Student: The target is the UPF0235 protein BAL199_14277 from Alphaproteobacteria: MSVITPFQAGPGGVRAAVKVTPKAAADRIRGVVQDEAGVAWLQVSVTAVPEDGRANKAVTALLAKRWRVPKSSIEIVQGTTERRKVLLVRSDDTAALTARLQTWLTSEGTSA

The starting binder is a nanobody: EVQLVESGGGVVQPGRSLRLSCAASGFTFSKSIMHWVRQAPGKGLEWIGNIDSKGWALYNPSLKSLVTISRDDSTNTLYLQMNSLRAEDTAIYYCARAKSDDSVGTGPSYLDSWGKGTLVTVSS

The two are predicted to dock like this:
């Protein structure tokens, strides 16, 4: 069984749909959920408060570490002040990054 | 007042391509997140995708391979390119504006202004 993916390849990199829970007990990745439109959201919790960009910085740092990409390659492109966010992970080889993130998702996100 | 006017609909044969336009006025289009939504006869609303102020689009995964959303901020126009049209793509196609310039919700409750729609009929 395949997992519906929060990753969509596009110009300049991979977009990642992420749903953030701030002020959580721990920084963690909690799996994937779908909304009513069928869009998959990677659930991420961070201990940081949702003020002054702190939660956004915590999410970026957590995901950079887990995805093994430079923190500077991640930009929040939609939902800067919302819990649902779209991140861009910049890459010179979008196909390779997409494949790597899909493999990461299968090993980290959900089990068949 | 906010106005969104879709155009480009009509009757097309299966397998063909069609580009829809949405002319926007009454707000700062270049800062907005814009959406396309469709409604097939007898069916509910189906979200197609959105595009943010930087030109980044997010798509309904079931439609991603068939559609491309683009925008031209110099003409305040939103576009939907549709390829390899099928009979099931027959619908009224609406453009809509997100409630805020930073909202990424995909349901109708996240949208505050709608056009009247343009009918696309895919008929063999």
């Amino acid at each position: 069984m395949s997992v519906i993916t929060p990753f969509q390849a596009g110009p300049g990199g991979v977009r990642a749909a992420v749903k953030v829970t701030p002020k959580a007990a721990a920084d963690r990745i909690r799996g994937v959920v779908q909304d009513e439109a069928g869009v998959a959201w990677l659930q991420v919790s961070v201990t940081a408060v949702p003020e002054d960009g702190r939660a956004n910085k915590a999410v970026t740092a957590l995901l950079a570490k887990r995805w093994r990409v430079p923190k500077s390659s991640i930009e929040i492109v939609q939902g800067t002040t919302e819990r649902r966010k779209v991140l861009l992970v910049r890459s010179d080889d979008t196909a390779a990054l997409t494949a790597r993130l899909q493999t990461w998702l299968t090993s980290e996100g959900t089990s068949a | 007042e906010v106005q969104l006017v879709e155009s480009g609909g009509g009757v097309v044969q299966p397998g063909r391509s069609l580009r829809l336009s949405c002319a926007a006025s009454g707000f700062t289009f270049s800062k907005s997140i814009m959406h396309w939504v469709r409604q097939a006869p007898g069916k509910g609303l189906e979200w197609i995708g959105n595009i943010d102020s930087k030109g980044w689009a997010l798509y309904n995964p079931s439609l991603k391979s068939l559609v491309t959303i683009s925008r031209d901020d110099s003409t305040n126009t939103l576009y939907l390119q549709m390829n390899s049209l099928r009979a099931e793509d027959t619908a009224i196609y609406y453009c809509a504006r997100a409630k805020s310039d930073d909202s990424v919700g995909t349901g109708p409750s996240y949208l505050d202004s709608w056009g009247k729609g343009t009918l696309v009929t895919v008929s063999s």

Where do they meet?

Tutor: The site spans target strands bearing Gln8, Arg15, Trp41, Val77, Gln78, Arg84, Val86 and Leu88, plus adjoining loops, including Gly79 to Glu82. The binder covers it with CDR2, CDR3 and some framework. Numbering is sequential along each chain, not an antibody scheme. All structures and binding outcomes here are computed estimates, untested by experiment.

Student: The first trial is Y110Q, in CDR3, where Tyr110 grazes the target's Arg84. Does this variant bind worse than the start?

Tutor: No, it is predicted to be equivalent. Gln110 makes no lasting contact, suggesting the ring contributes little. The start remains the incumbent, our best design so far.

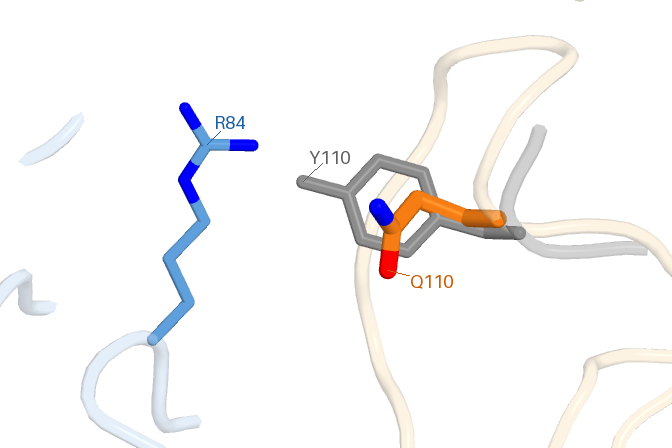
Y110Q beside target Arg84, with the old side chain gray, the new one orange and the target blue. In every panel, a dashed line is a polar contact in that particular model; some don't hold up in repeat predictions, and the text doesn't count them.

Student: In CDR2, Trp56 rests against target Pro11, Arg15, Val77 and Leu88, with a backbone hydrogen bond to Gln78. In CDR3, Gly107 brushes target Glu36. Should we expect W56Y/G107S to improve the binder?

Tutor: Yes, improvement is expected, and both replacements carry forward. Tyr56 keeps the target's Val77, Leu88 and Gln78, while Ser107 has no steady partner. Binder Asn50 and Lys64 gain hydrogen bonds to target Gln78 and the Ala9 backbone, respectively. The interface may settle more snugly, but neither replacement can be credited alone.

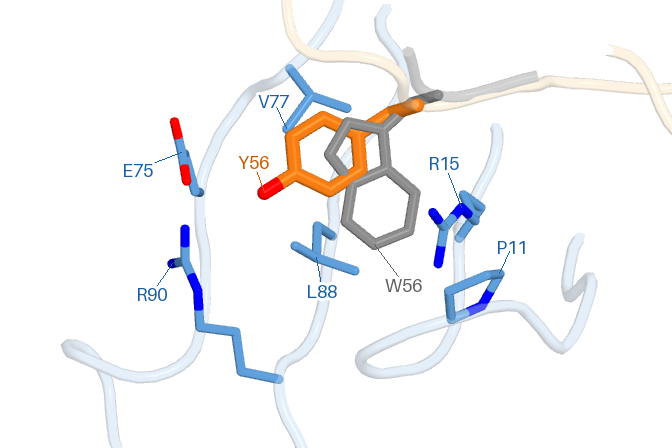
W56Y among target Pro11, Arg15, Val77 and Leu88.

Student: How would Y56R change the interaction, given that Tyr56 lies on target Val77 and Leu88?

Tutor: It would weaken predicted binding greatly. No reliable binding arrangement emerges, so there are no contacts to read. A positive charge probably suits this hydrophobic patch poorly, especially near target Arg15.

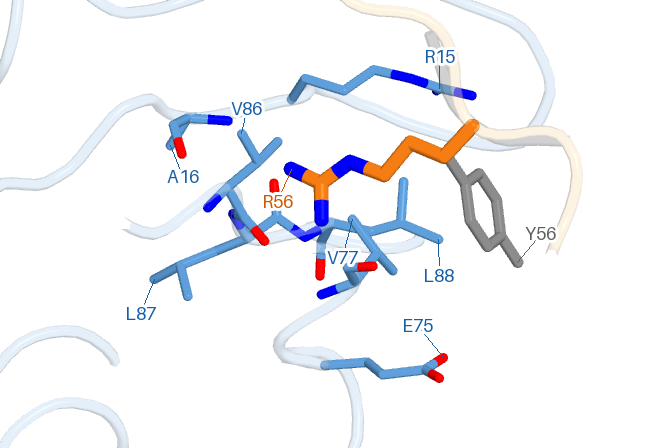
Y56R overlaid on the earlier design's pose, near target Arg15, Val77 and Leu88.

Student: Y110W enlarges the ring that skims target Arg84. Is that worse than the incumbent?

Tutor: Yes, it is predicted to be worse. Trp110 finds no stable contact, so its bulk may be awkward to accommodate while offering nothing in return.

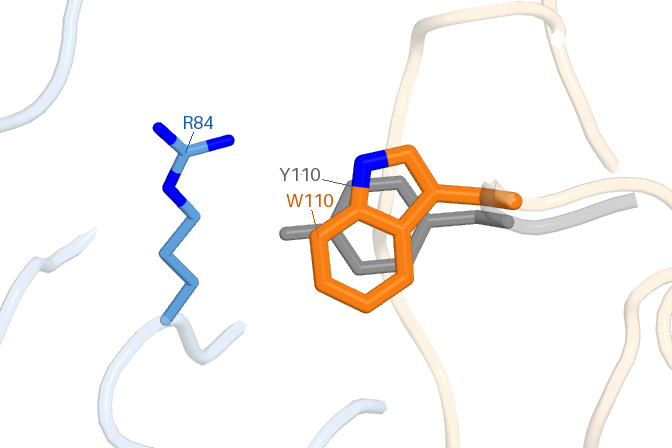
Y110W beside target Arg84.

Student: If Y110E replaces that same lightly touching tyrosine, should the binder improve?

Tutor: Yes, expect improvement, and this becomes the incumbent. Glu110 forms a salt bridge with target Arg84. Binder Val104 also gains a backbone hydrogen bond to that arginine and packing against target Val86. Since the similarly sized but neutral glutamine makes no difference, charge is the likely reason.

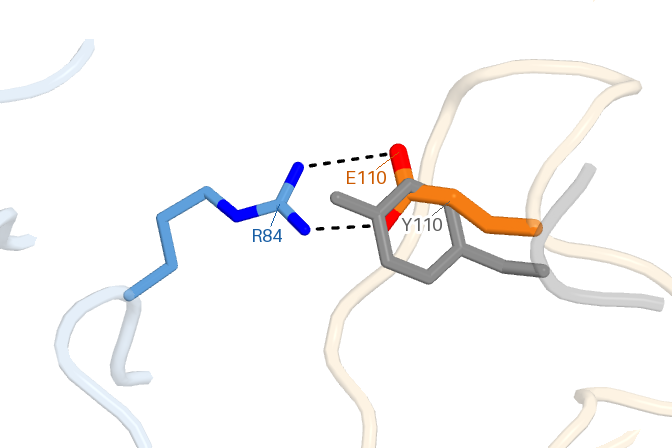
Y110E beside target Arg84.

Student: Binder Tyr56 now contacts target Arg15, Val77 and Leu88, and Glu110 has its salt bridge. What would Y56F/E110G do?

Tutor: It would sharply weaken the modelled interaction. Phe56 keeps those three partners, but Gly110 loses the bridge, and binder Leu58 leaves target Gln8. The missing charge is a plausible cause, though the lost hydroxyl and glycine's flexibility could also matter.

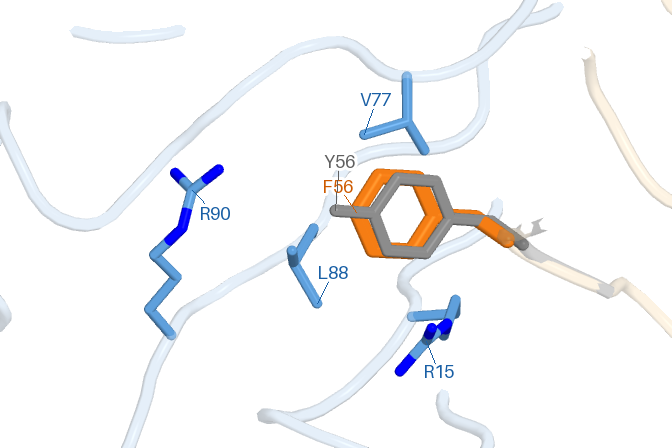
Y56F among target Arg15, Val77, Leu88 and Arg90.

Student: Val104 in CDR3 nestles among target Trp41, Gln78, Arg84, Lys85 and Val86. Is V104Y worse than the incumbent?

Tutor: Yes, far worse in the prediction, with no convincing bound arrangement. A site that fits compact valine probably has trouble accepting a long aromatic side chain.

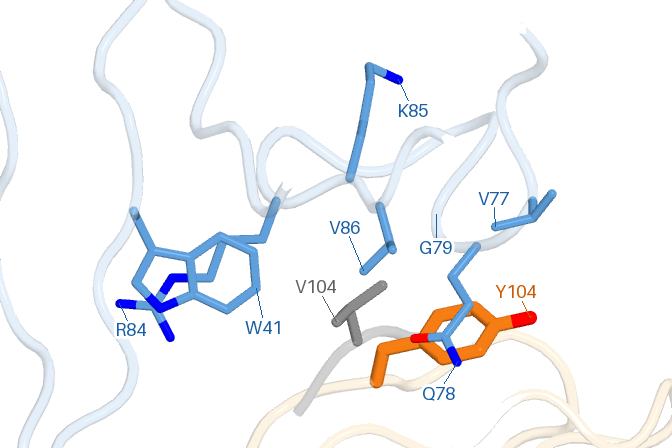
V104Y among target Trp41, Gln78, Arg84 and Val86.

Student: V104Y/E110G changes both that nestled valine and the glutamate paired with target Arg84. Should we expect improvement?

Tutor: No, expect a large decline. Tyr104 does lie against target Trp41, Gln78 and Val86, and binder Thr106 reaches target Ala37. But neither replaced position holds target Arg84 any longer, which may outweigh that packing.

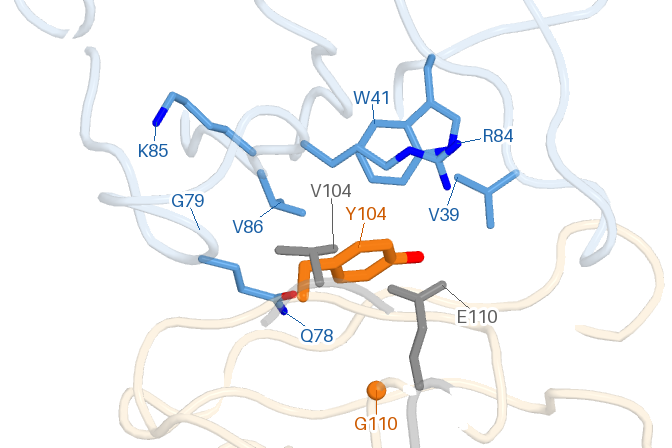
V104Y/E110G with target Trp41, Gln78, Arg84 and Val86.

Student: In CDR2, Leu58 leans on target Gln8, and the Tyr59 backbone hydrogen-bonds to it. How would L58T/Y59R change things?

Tutor: It would weaken computed binding greatly. Thr58 hydrogen-bonds to target Arg15, but Arg59 only grazes target Gln8, and binder Lys64 loses its packing there. Binder Asp52 takes over from Asn50 in bonding to target Gln78, and Val104 loses its backbone bond to target Arg84. A loosened grip around Gln8 may be responsible, through either replacement or both.

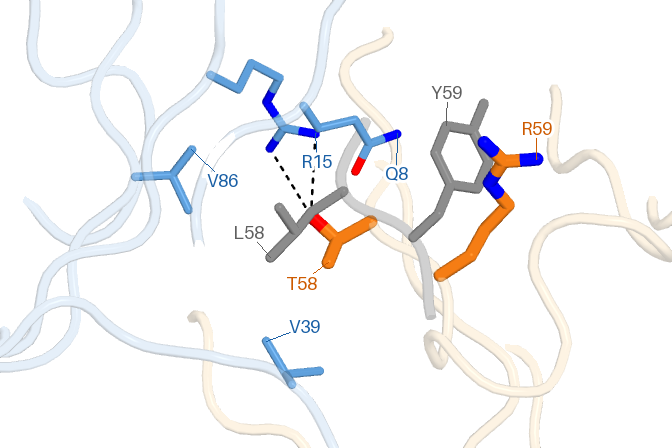
L58T/Y59R with target Gln8, Arg15, Val39 and Val86.

Student: Thr106 in CDR3 hydrogen-bonds to target Asp35. Does the T106Y variant bind worse?

Tutor: Yes, it is predicted to. Tyr106 keeps that bond and adds packing against target Asp35, Ala37, Val39 and Trp41. However, binder Val104 loses its backbone bond to target Arg84 and its contact with Val86. The ring seems to gain contacts at its neighbor's expense.

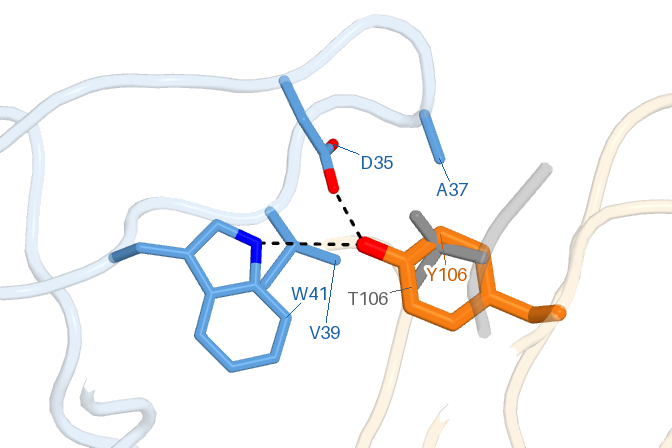
T106Y among target Asp35, Ala37, Val39 and Trp41.

Student: Ala57 in CDR2 only just reaches target Arg15. Should A57E improve the binder?

Tutor: No, expect no meaningful change, so the incumbent stays. Glu57 forms a salt bridge with target Arg15, but binder Tyr56 loses its packing on that arginine. Binder Leu58 shifts from target Gln8 to Val86, and Val104 gains a backbone bond to target Glu82. The gains and losses may simply cancel.

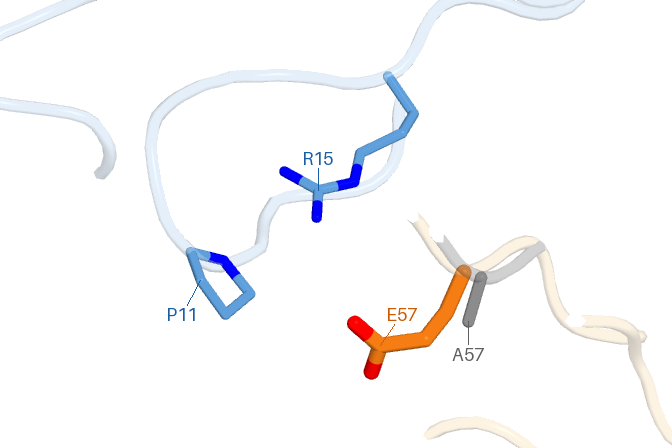
A57E near target Pro11 and Arg15.

Student: Ser103 in CDR3 lightly touches target Glu82. How would S103Y affect the interaction?

Tutor: It would weaken it, by the prediction. Tyr103 merely brushes target Arg84, while binder Val104 loses the same two contacts as with T106Y. Again, nearby bulk appears to unsettle the valine.

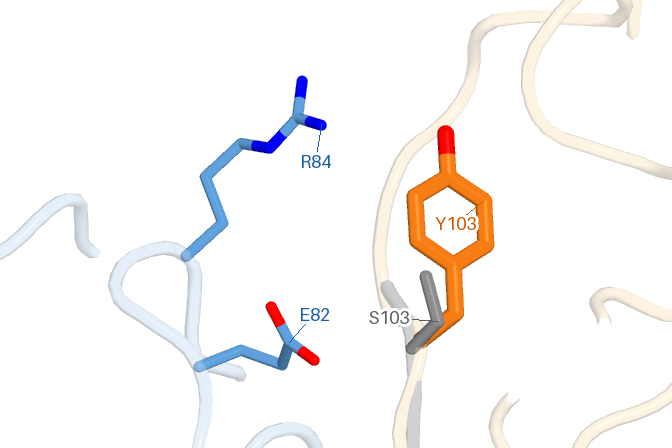
S103Y near target Glu82 and Arg84.

Student: V104Y/E110D swaps the valine beside target Trp41 and Val86 and shortens the acid bridging to target Arg84. Is it worse than the incumbent?

Tutor: Yes, it is predicted to be far worse, with no dependable placement on the target. V104Y does that alone, so we cannot tell whether aspartate would serve at binder position 110.

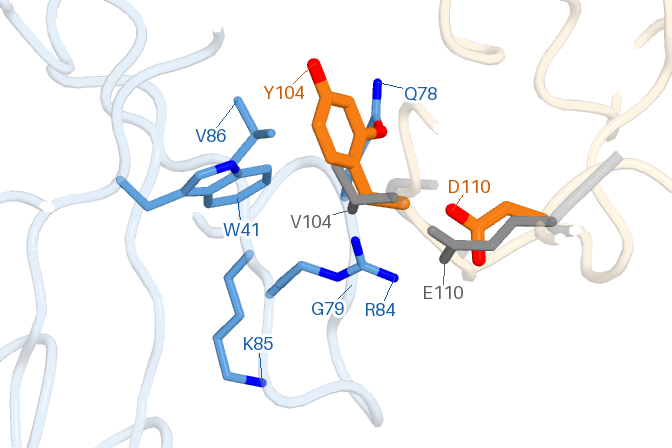
V104Y/E110D with target Trp41, Gln78, Arg84 and Val86.

Student: Y56W restores the original residue where tyrosine meets target Arg15, Val77 and Leu88. Should we expect a gain?

Tutor: No, expect a decline. Trp56 keeps all three partners, though binder Leu58 loses target Gln8. This trial isolates a preference for tyrosine over tryptophan in the incumbent, but the contacts hardly explain it.

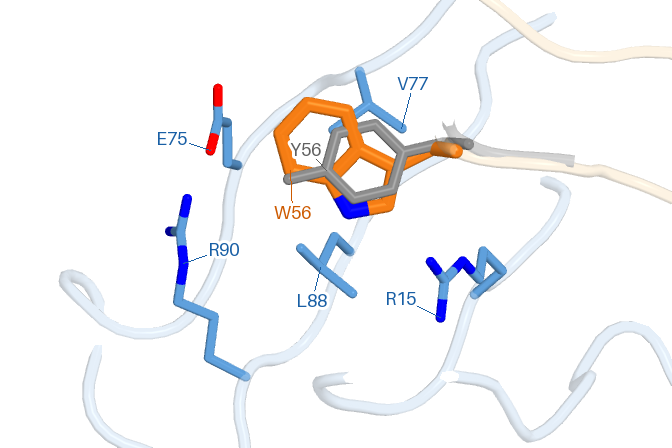
Y56W among target Arg15, Val77 and Leu88.

Student: How would Y56K change the interaction, replacing the ring on that same patch?

Tutor: It would greatly weaken predicted binding, and no trustworthy complex emerges. As with arginine, a flexible, positive side chain probably substitutes poorly for a ring lying on hydrophobic residues.

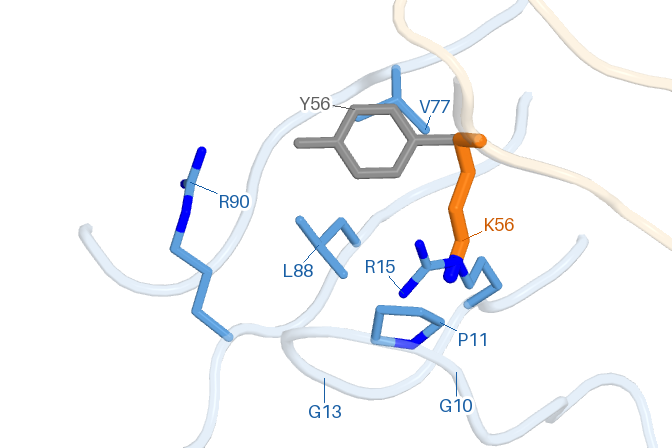
Y56K overlaid on the earlier design's pose, near target Arg15, Val77 and Leu88.

Student: Ala98, at the base of CDR3, has no persistent target contact. Is A98G worse than the incumbent?

Tutor: No, it is predicted to be better, and it is kept. Gly98 has no steady contact either. Binder Thr106 gains a hydrogen bond to target Arg84 as Val104 loses its backbone bond there, and binder Leu58 moves from target Gln8 to Val86. Glycine may let the loop settle differently, but the contacts leave the cause uncertain.

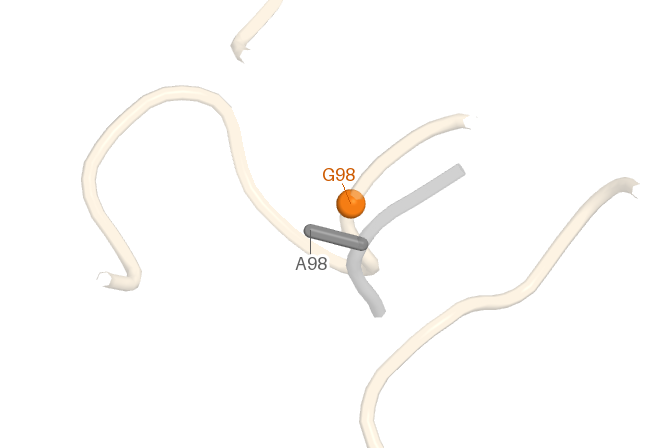
A98G, with no target residue close enough to draw.

Student: Which design is best overall?

Tutor: The one carrying W56Y/A98G/G107S/Y110E, predicted to bind far better than the start, with a confidently modelled interface: EVQLVESGGGVVQPGRSLRLSCAASGFTFSKSIMHWVRQAPGKGLEWIGNIDSKGYALYNPSLKSLVTISRDDSTNTLYLQMNSLRAEDTAIYYCARGKSDDSVGTSPSELDSWGKGTLVTVSS

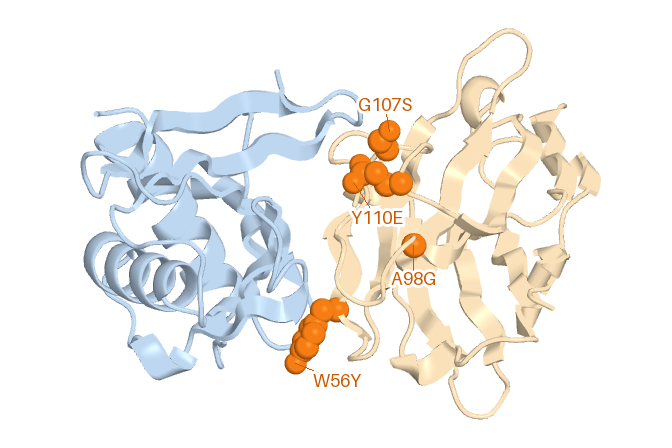
The final complex, with the target pale blue, the binder pale orange and side chains that differ from the start as orange spheres.

Student: So what does this target want from a binder?

Tutor: The predictions favor tyrosine at binder position 56 against target Arg15, Val77 and Leu88, compact valine at 104 beside target Trp41 and Val86, and glutamate at 110 paired with target Arg84. Glycine at 98 seems to help indirectly. Binder Asp102 hydrogen-bonds to the target's Gly79 to Thr81 loop, Lys54 pairs with target Glu75, and framework Trp47 and Pro61 cover target Val39, although no trial tests these.

The predictions disfavor positive charge or tryptophan at binder position 56, tyrosine at 103, 104 or 106, and tryptophan at 110. They also go against the paired replacements that remove the acid at 110 or disturb positions 58 and 59 near target Gln8. An added contact is no sure gain when it costs a neighbor its own.